User: The target is the divalent-cation tolerance protein CutA from a Marinimicrobia bacterium.

Target sequence: MTIVSYILLQSTTDSLSIAKNLSKKLVDKKLSPCVHIIHSPNTYYKWEGETISTKEYIILIKTNNLNKEKIISLLNKEHNYNNPEILSRSFTIESKDYIKWFDKELNE

Starting nanobody, numbered sequentially: QVQLVESGGGLVQAGGSLRLSCAASGSTISRYRVGWYRQAPGKQRELVAAIKSNGTTNYADSVKGRFTLSRDNAKNTVYLQMNSLKPEDTAVYYCNVSQRFSYWGQGTQVTVSS

Predicted starting complex, target first:
């Protein structure tokens, strides 16, 4: 017996076109009912000993534990980064009507 | 700064073959993920094939068994061998070299006539 929990997956890319393609696939494949793309105009990290700033897009993927591994696989396969950021955290849905919609739009 | 120059595109009949090349300059690509994306008119850019610095390869389902990605680190060049080409493969093909940011080529047109 598997307990269903809701998870938010987060990844980043420097390409809006790739972010859009991934988001569309995730919704079309019923892996996520809703994906947000958030512009990050200044993302700081070390590269070759220097702190640099690059433009990125944050992809926030709402889903559940049953679809988590399929999403991670898709990201690893199609992401344009060598070692992409893929983070997860749990969340609670506070509206019963939203839960009904959310579950309806996901694969079992 | 890495510069990427694609070549090898063109017009080919369905069932034919093309070999795309992407020559990199400005830095060695051995520590980068390298690969090819394509974009058809009215569509978003999609993965064709890639190889990560750790050797992991990924191919789009639509090209598996027909396309082969290879990397020549000594020549700082990435290749895409495209066999059994279909009209659906018609697109601009972009070389991509990336770590946590990407370098993109200008693109090379591949047109497959029926």
């Amino acid at each position: 017996m598997t307990i269903v929990s809701y998870i938010l997956l987060q990844s980043t890319t420097d390409s809006l076109s790739i972010a859009k393609n991934l988001s569309k696939k995730l919704v079309d494949k019923k892996l996520s009912p809703c994906v947000h793309i958030i512009h990050s105009p200044n993302t700081y990290y070390k590269w070759e000993g220097e702190t640099i700033s690059t433009k990125e897009y944050i992809i926030l993927i709402k889903t559940n534990n049953l679809n988590k591994e399929k999403i991670i696989s898709l990201l690893n396969k199609e992401h344009n980064y060598n070692n992409p950021e893929i983070l997860s955290r749990s969340f609670t849905i506070e509206s019963k009507d939203y839960i009904k919609w959310f579950d309806k739009e996901l694969n079992e | 700064q890495v510069q990427l120059v694609e070549s090898g595109g063109g017009l080919v009949q369905a069932g034919g073959s093309l070999r795309l090349s992407c020559a990199a300059s400005g830095s060695t690509i051995s520590r980068y993920r390298v690969g090819w994306y394509r974009q058809a008119p009215g569509k978003q850019r999609e993965l064709v094939a890639a190889i990560k610095s750790n050797g992991t390869t990924n191919y789009a389902d639509s090209v598996k068994g027909r396309f082969t990605l290879s990397r020549d680190n000594a020549k700082n060049t990435v290749y895409l061998q495209m066999n059994s080409l279909k009209p659906e493969d018609t697109a601009v093909y972009y070389c991509n070299v990336s770590q946590r940011f990407s370098y993109w080529g200008q693109g090379t047109q591949v047109t497959v006539s029926s």

Expert: Every structure and binding effect here comes from computation, not experiment.

User: In the model, does p.Tyr32Phe + p.Ser102Leu tighten or loosen the complex?

Expert: It loosens the modelled complex, leaving no reliable pose. The binder's Tyr32, in CDR1, rests against target Trp47, while Ser102, in CDR3, hydrogen-bonds to target Asp14 and Asn80. Both mutations remove a hydroxyl, and either could be responsible.

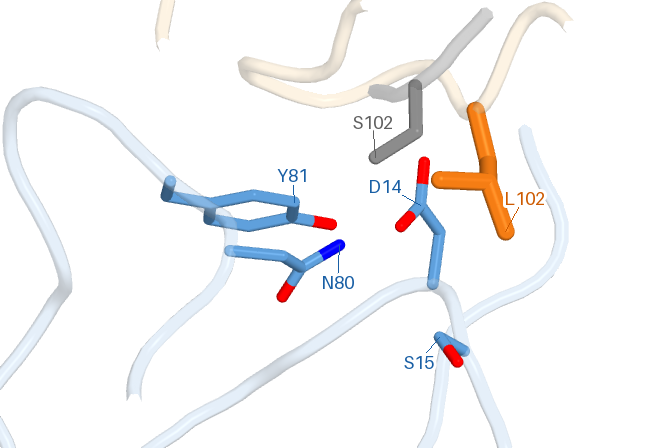
The p.Ser102Leu site near Asp14 and Asn80, with the old side chain gray, the new one orange and target residues blue. Here and below, any dashes link polar atoms that lie close in one sampled model; the description keeps to bonds found in a majority of the models.

User: Does p.Ser102Arg weaken predicted binding?

Expert: Yes, it does, and no dependable pose emerges. Arginine could in principle pair with the target's Asp14, but this spot probably suits a small polar side chain.

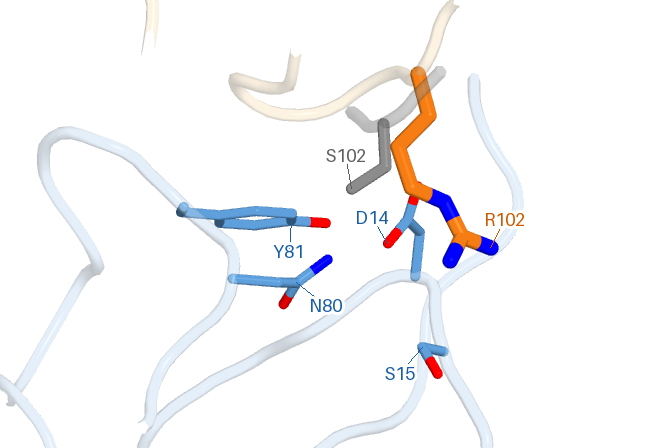
The p.Ser102Arg site with target Asp14, Asn80 and Tyr81.

User: Summarise the predicted consequence of p.Arg33Tyr.

Expert: Reduced predicted binding, with the nanobody's placement uncertain. Its Arg33, in CDR1, hydrogen-bonds to the backbone of target His79 and Asn80 and lies along that loop. A rigid, neutral ring probably cannot copy this flexible, charged reach.

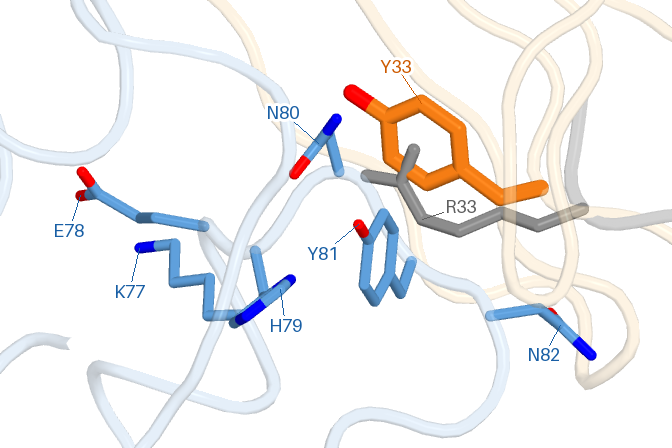
The p.Arg33Tyr site with target His79, Asn80, Tyr81 and Asn82.

User: If p.Phe101Pro were made, would modelled binding suffer?

Expert: No, predicted binding improves, and this becomes the parent sequence. Phe101, in CDR3, touches the target's strand residues Tyr45, Trp47 and Ile52, while proline keeps only Tyr45 and Trp47. Binder Arg100 loses its backbone hydrogen bond to Tyr81, but the framework gains: Tyr37 bonds to the target's His79 backbone, Gln44 presses against Ser17 and Leu47 meets Lys77. A compact ring may let the whole nanobody settle better.

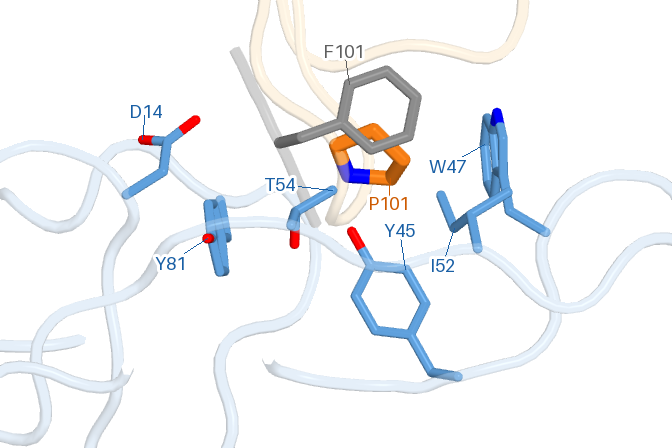
The p.Phe101Pro site with target Tyr45, Trp47 and Ile52.

User: Can p.Ser98Arg out-bind the new parent sequence in the model?

Expert: No, it is predicted to fall far short, with no credible pose. Ser98, in CDR3, hydrogen-bonds to the target's Asn80 backbone, and arginine is probably too long for such a close approach.

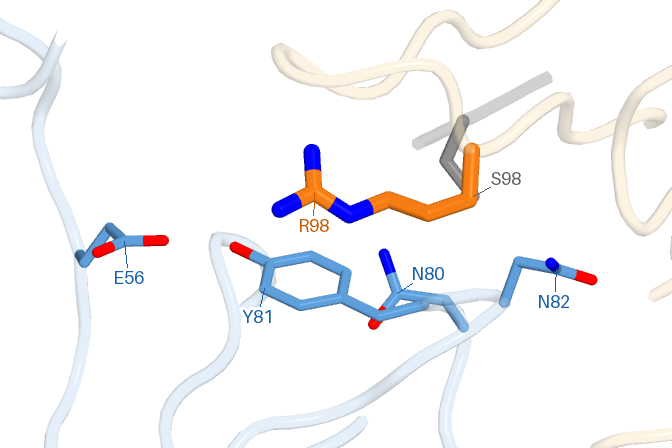
The p.Ser98Arg site with target Asn80, Tyr81 and Asn82.

User: Does p.Ser98Pro tighten or loosen the modelled complex?

Expert: It loosens it greatly, and the model cannot place the binder with confidence. Proline is small but cannot donate a hydrogen bond to target Asn80, and it constrains the backbone, so small size alone seems insufficient.

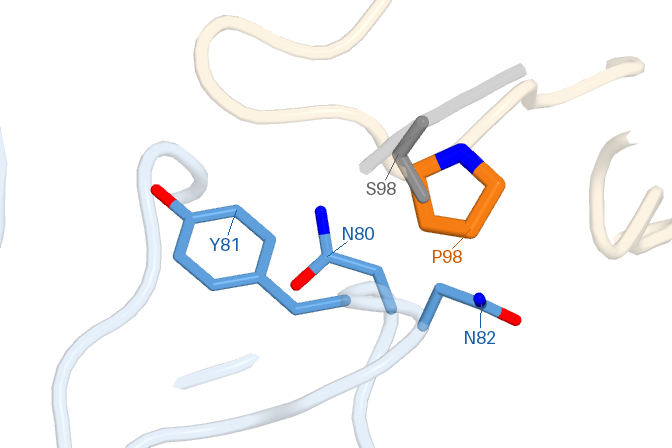
The p.Ser98Pro site beside target Asn80, Tyr81 and Asn82.

User: Does p.Gln99Val weaken computed binding?

Expert: Yes, sharply, and no trustworthy pose remains. Gln99, in CDR3, lies against target Trp47 and hydrogen-bonds to Asn82 through both backbone and side chain. Short, branched valine lacks the amide and may also disturb the backbone pairing.

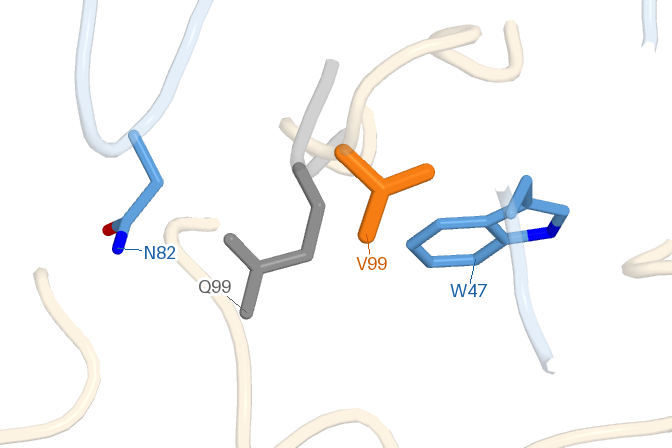
The p.Gln99Val site with target Trp47 and Asn82.

User: What is the predicted consequence of p.Arg33His?

Expert: Greatly reduced predicted binding, without a settled pose. Histidine is shorter than arginine and mostly uncharged, so it probably cannot maintain the bonds to the target's His79 and Asn80 backbone.

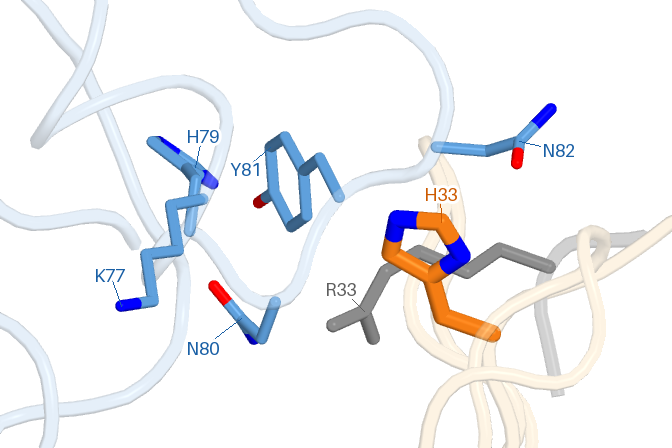
The p.Arg33His site with target His79, Asn80 and Asn82.

User: With p.Gln99His + p.Arg100Asn, would modelled binding suffer?

Expert: Yes, predicted binding suffers badly, and the pose is unresolved. Arg100, in CDR3, leans on target Tyr45 and Tyr81 and forms salt bridges with Glu56 and Glu85, which neutral asparagine cannot do. Gln99's contacts with Trp47 and Asn82 are also at stake, so the effects cannot be separated.

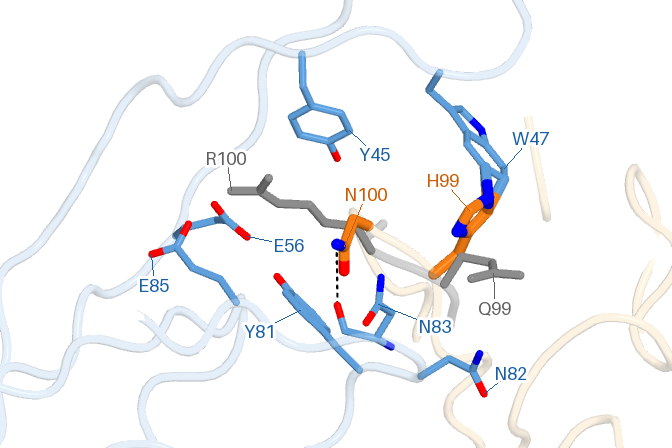
The p.Gln99His + p.Arg100Asn sites with target Trp47, Glu56, Asn82 and Glu85.

User: Can p.Arg33Glu + p.Arg100Gln out-bind the parent sequence in the model?

Expert: No, its computed binding is far weaker, with no convincing pose. Glutamate cannot donate hydrogen bonds to the target's backbone carbonyls, and glutamine lacks the charge to pair with Glu56 and Glu85. Either loss might suffice.

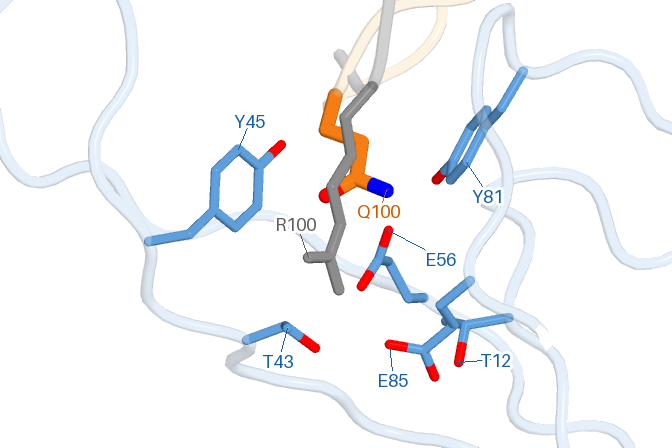
The p.Arg100Gln site, laid onto the earlier design's pose, with target Tyr45, Glu56 and Glu85.

User: Does p.Ser53Asn + p.Arg100Glu tighten or loosen the predicted complex?

Expert: It loosens it markedly, leaving the modelled placement in doubt. Ser53, in CDR2, hydrogen-bonds to target Asn82, and asparagine may alter that fit. Glu100 would bring negative charge toward target Glu56 and Glu85, a plausible cause that this pair does not isolate.

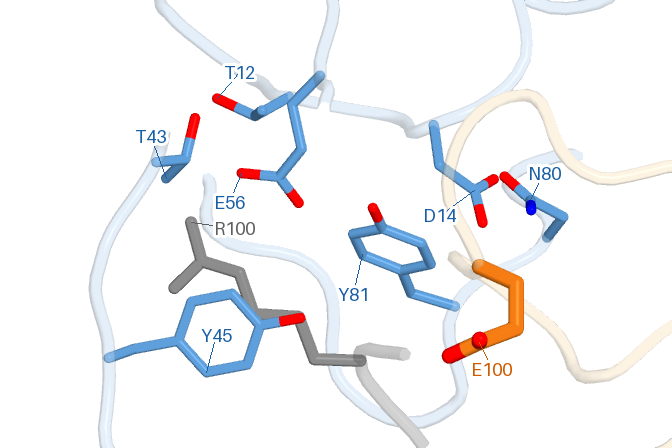
The p.Arg100Glu site, laid onto the earlier design's pose, with target Tyr45, Glu56 and Tyr81.

User: Does p.Arg100Pro weaken predicted binding?

Expert: Yes, severely, and no reliable pose is found. Proline has neither the charge for the target's glutamates nor the length to lie along Tyr45 and Tyr81. As a lone mutation, it shows that position 100 matters in itself.

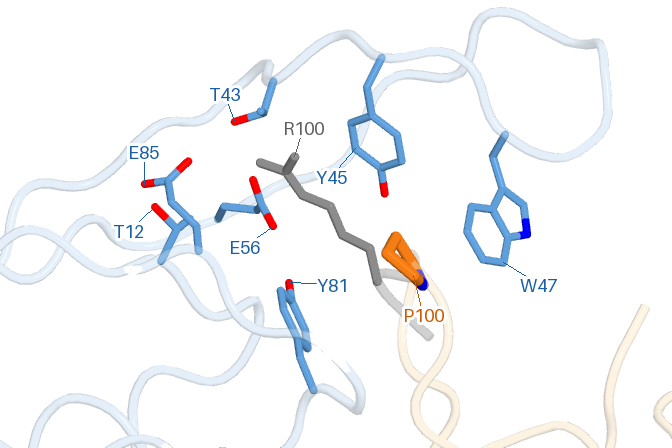
The p.Arg100Pro site with target Tyr45, Glu56, Tyr81 and Glu85.

User: Summarise the predicted consequence of p.Pro101Leu.

Expert: Essentially unaltered predicted binding, so the parent sequence stays. Leucine keeps target Trp47 but loses Tyr45, and the pose shifts. Binder Arg31, Arg33 and Lys52 gain contacts with Asn82, while Arg33 lets go of His79 and Tyr37 releases Ile18 and Glu78. These changes appear to cancel, suggesting that proline's rigidity is not essential.

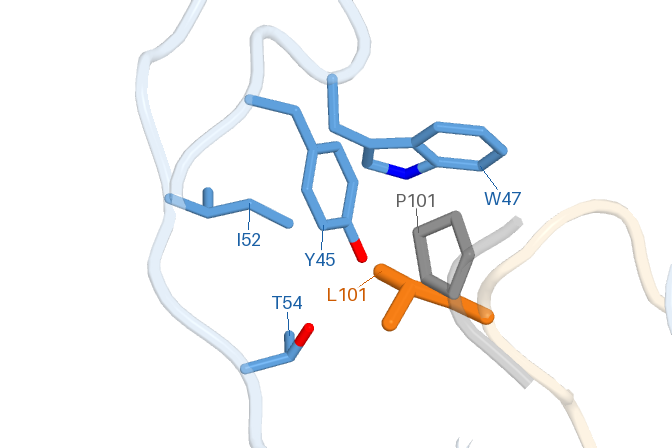
The p.Pro101Leu site with target Tyr45, Trp47 and Ile52.

User: If p.Ser98Asp were made, would modelled binding suffer?

Expert: Yes, predicted binding declines, though less than with arginine or proline. Aspartate trades serine's bond to the target's Asn80 backbone for one to the Asn82 backbone, and touches Tyr81. Binder Tyr32 gains Glu48 and Asn58 bonds to Lys77, but Tyr37 loses its bond to Asn80, Gln44 its packing with Ser17, and Gln99 its contact with Trp47. Serine's original anchor seems the better arrangement.

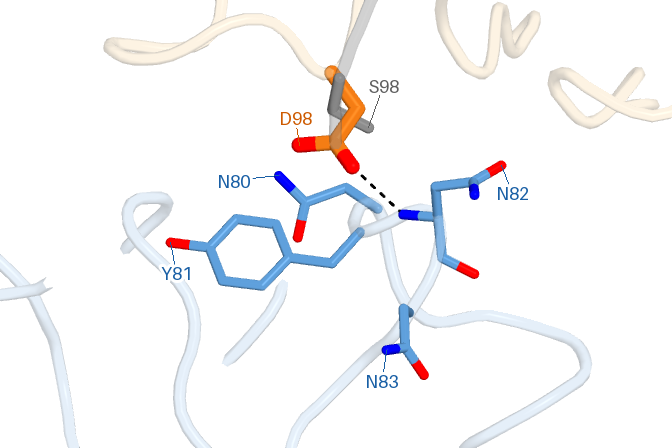
The p.Ser98Asp site with target Asn80, Tyr81 and Asn82.

User: Can p.Arg33Lys out-bind the parent sequence in the model?

Expert: Yes, it is predicted to, and it becomes the parent sequence. Lysine keeps the bond to the target's His79 backbone and the packing against Asn80 and Asn82. The bond to Asn80 goes, while binder Arg100 regains its backbone bond to Tyr81. Unlike tyrosine and histidine, lysine preserves reach and charge, and its slimmer tip may fit better than arginine's.

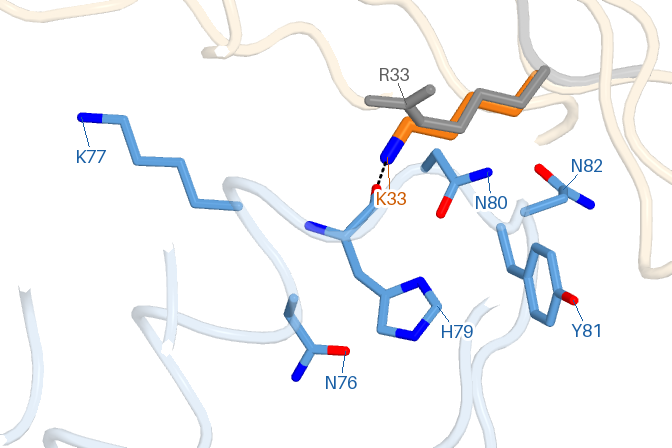
The p.Arg33Lys site with target His79, Asn80 and Asn82.

User: Does p.Arg31Ile + p.Ser53Val tighten or loosen the modelled complex?

Expert: It tightens the modelled complex, and both mutations are carried forward. Position 31, in CDR1, only grazes the target, at Asn82 before and Glu48 now. Val53 keeps its backbone bond to Asn82 and replaces serine's side-chain bond with packing. Binder Lys33 gains a bond to the Tyr81 backbone, and Ser102 and Trp104 add contacts with Asp14, while Arg100 loses its backbone bond to Tyr81. Neither mutation can be credited alone.

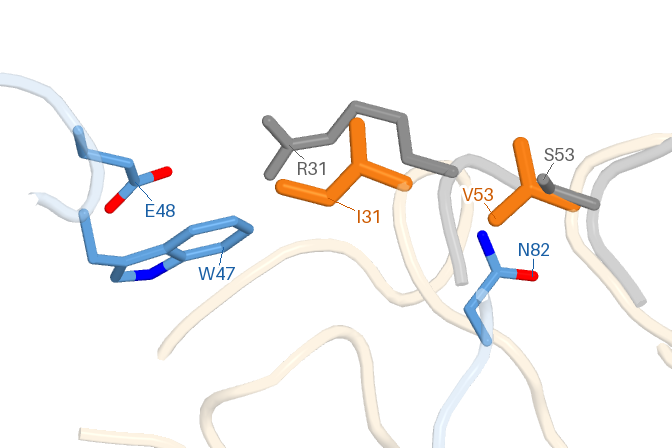
The p.Arg31Ile + p.Ser53Val sites with target Trp47, Glu48 and Asn82.

User: Does p.Arg100Thr weaken computed binding?

Expert: Yes, drastically, with no dependable pose. Short, neutral threonine cannot form salt bridges with target Glu56 and Glu85. Every replacement tried here removes the positive charge, which is probably what this site needs.

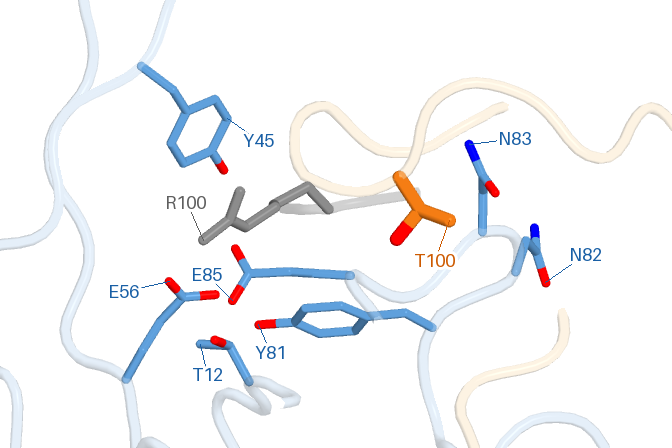
The p.Arg100Thr site with target Tyr45, Glu56 and Glu85.

User: What is the predicted consequence of p.Lys33Arg + p.Pro101Phe?

Expert: Much reduced predicted binding, with no credible pose. Reverting both replaces lysine against the target's His79 to Asn82 loop and proline against Tyr45 and Trp47. The starting nanobody has a pose with these same residues, so they may be less compatible with Ile31 and Val53, though the contacts do not show why.

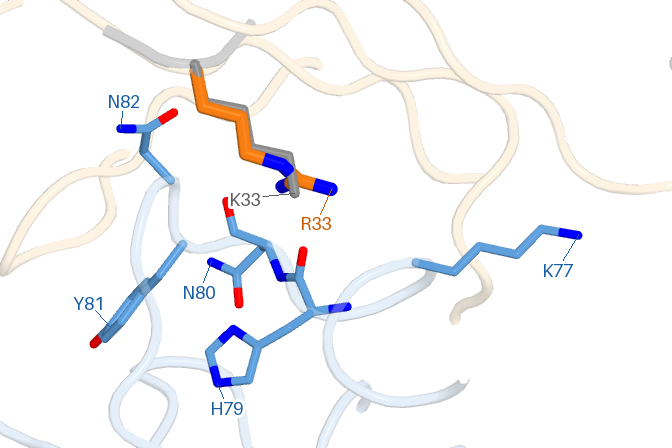
The p.Lys33Arg site, laid onto the earlier design's pose, with target His79, Asn80, Tyr81 and Asn82.

User: Which design is best across the rounds?

Expert: The one carrying p.Arg31Ile + p.Arg33Lys + p.Ser53Val + p.Phe101Pro. Its predicted binding is far better than at the start, and its modelled interface is moderately confident.

Final sequence: QVQLVESGGGLVQAGGSLRLSCAASGSTISIYKVGWYRQAPGKQRELVAAIKVNGTTNYADSVKGRFTLSRDNAKNTVYLQMNSLKPEDTAVYYCNVSQRPSYWGQGTQVTVSS

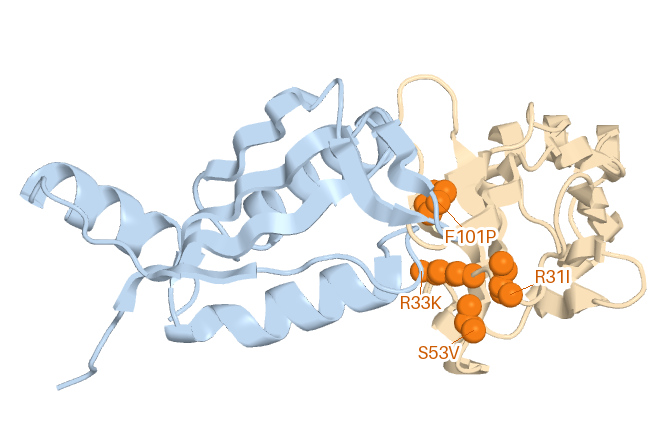
The final complex, with the target pale blue, the binder pale orange and the changed side chains as orange spheres.

User: What does this target want from a binder?

Expert: The predictions favor a close fit along the target's His79 to Asn82 loop, with slim, positive lysine at binder position 33, a small hydrogen-bond donor at 98 and glutamine at 99. They favor arginine at 100 for target Glu56 and Glu85, a nonaromatic, nonpolar residue such as proline or leucine at 101 against Trp47, and small, polar serine at 102 for Asp14 and Asn80. Ile31 and Val53 are supported only as a pair.

The framework also carries the modelled interface, though it goes untested: Tyr37 and Trp104 meet target Ile18 and Asn80, Gln44 and Arg45 meet Ser17, and Asp61 pairs with Lys77.

The predictions argue against aromatic rings at 33, bulk, charge or proline at 98, valine at 99, long side chains at 102, and any loss of the positive charge at 100.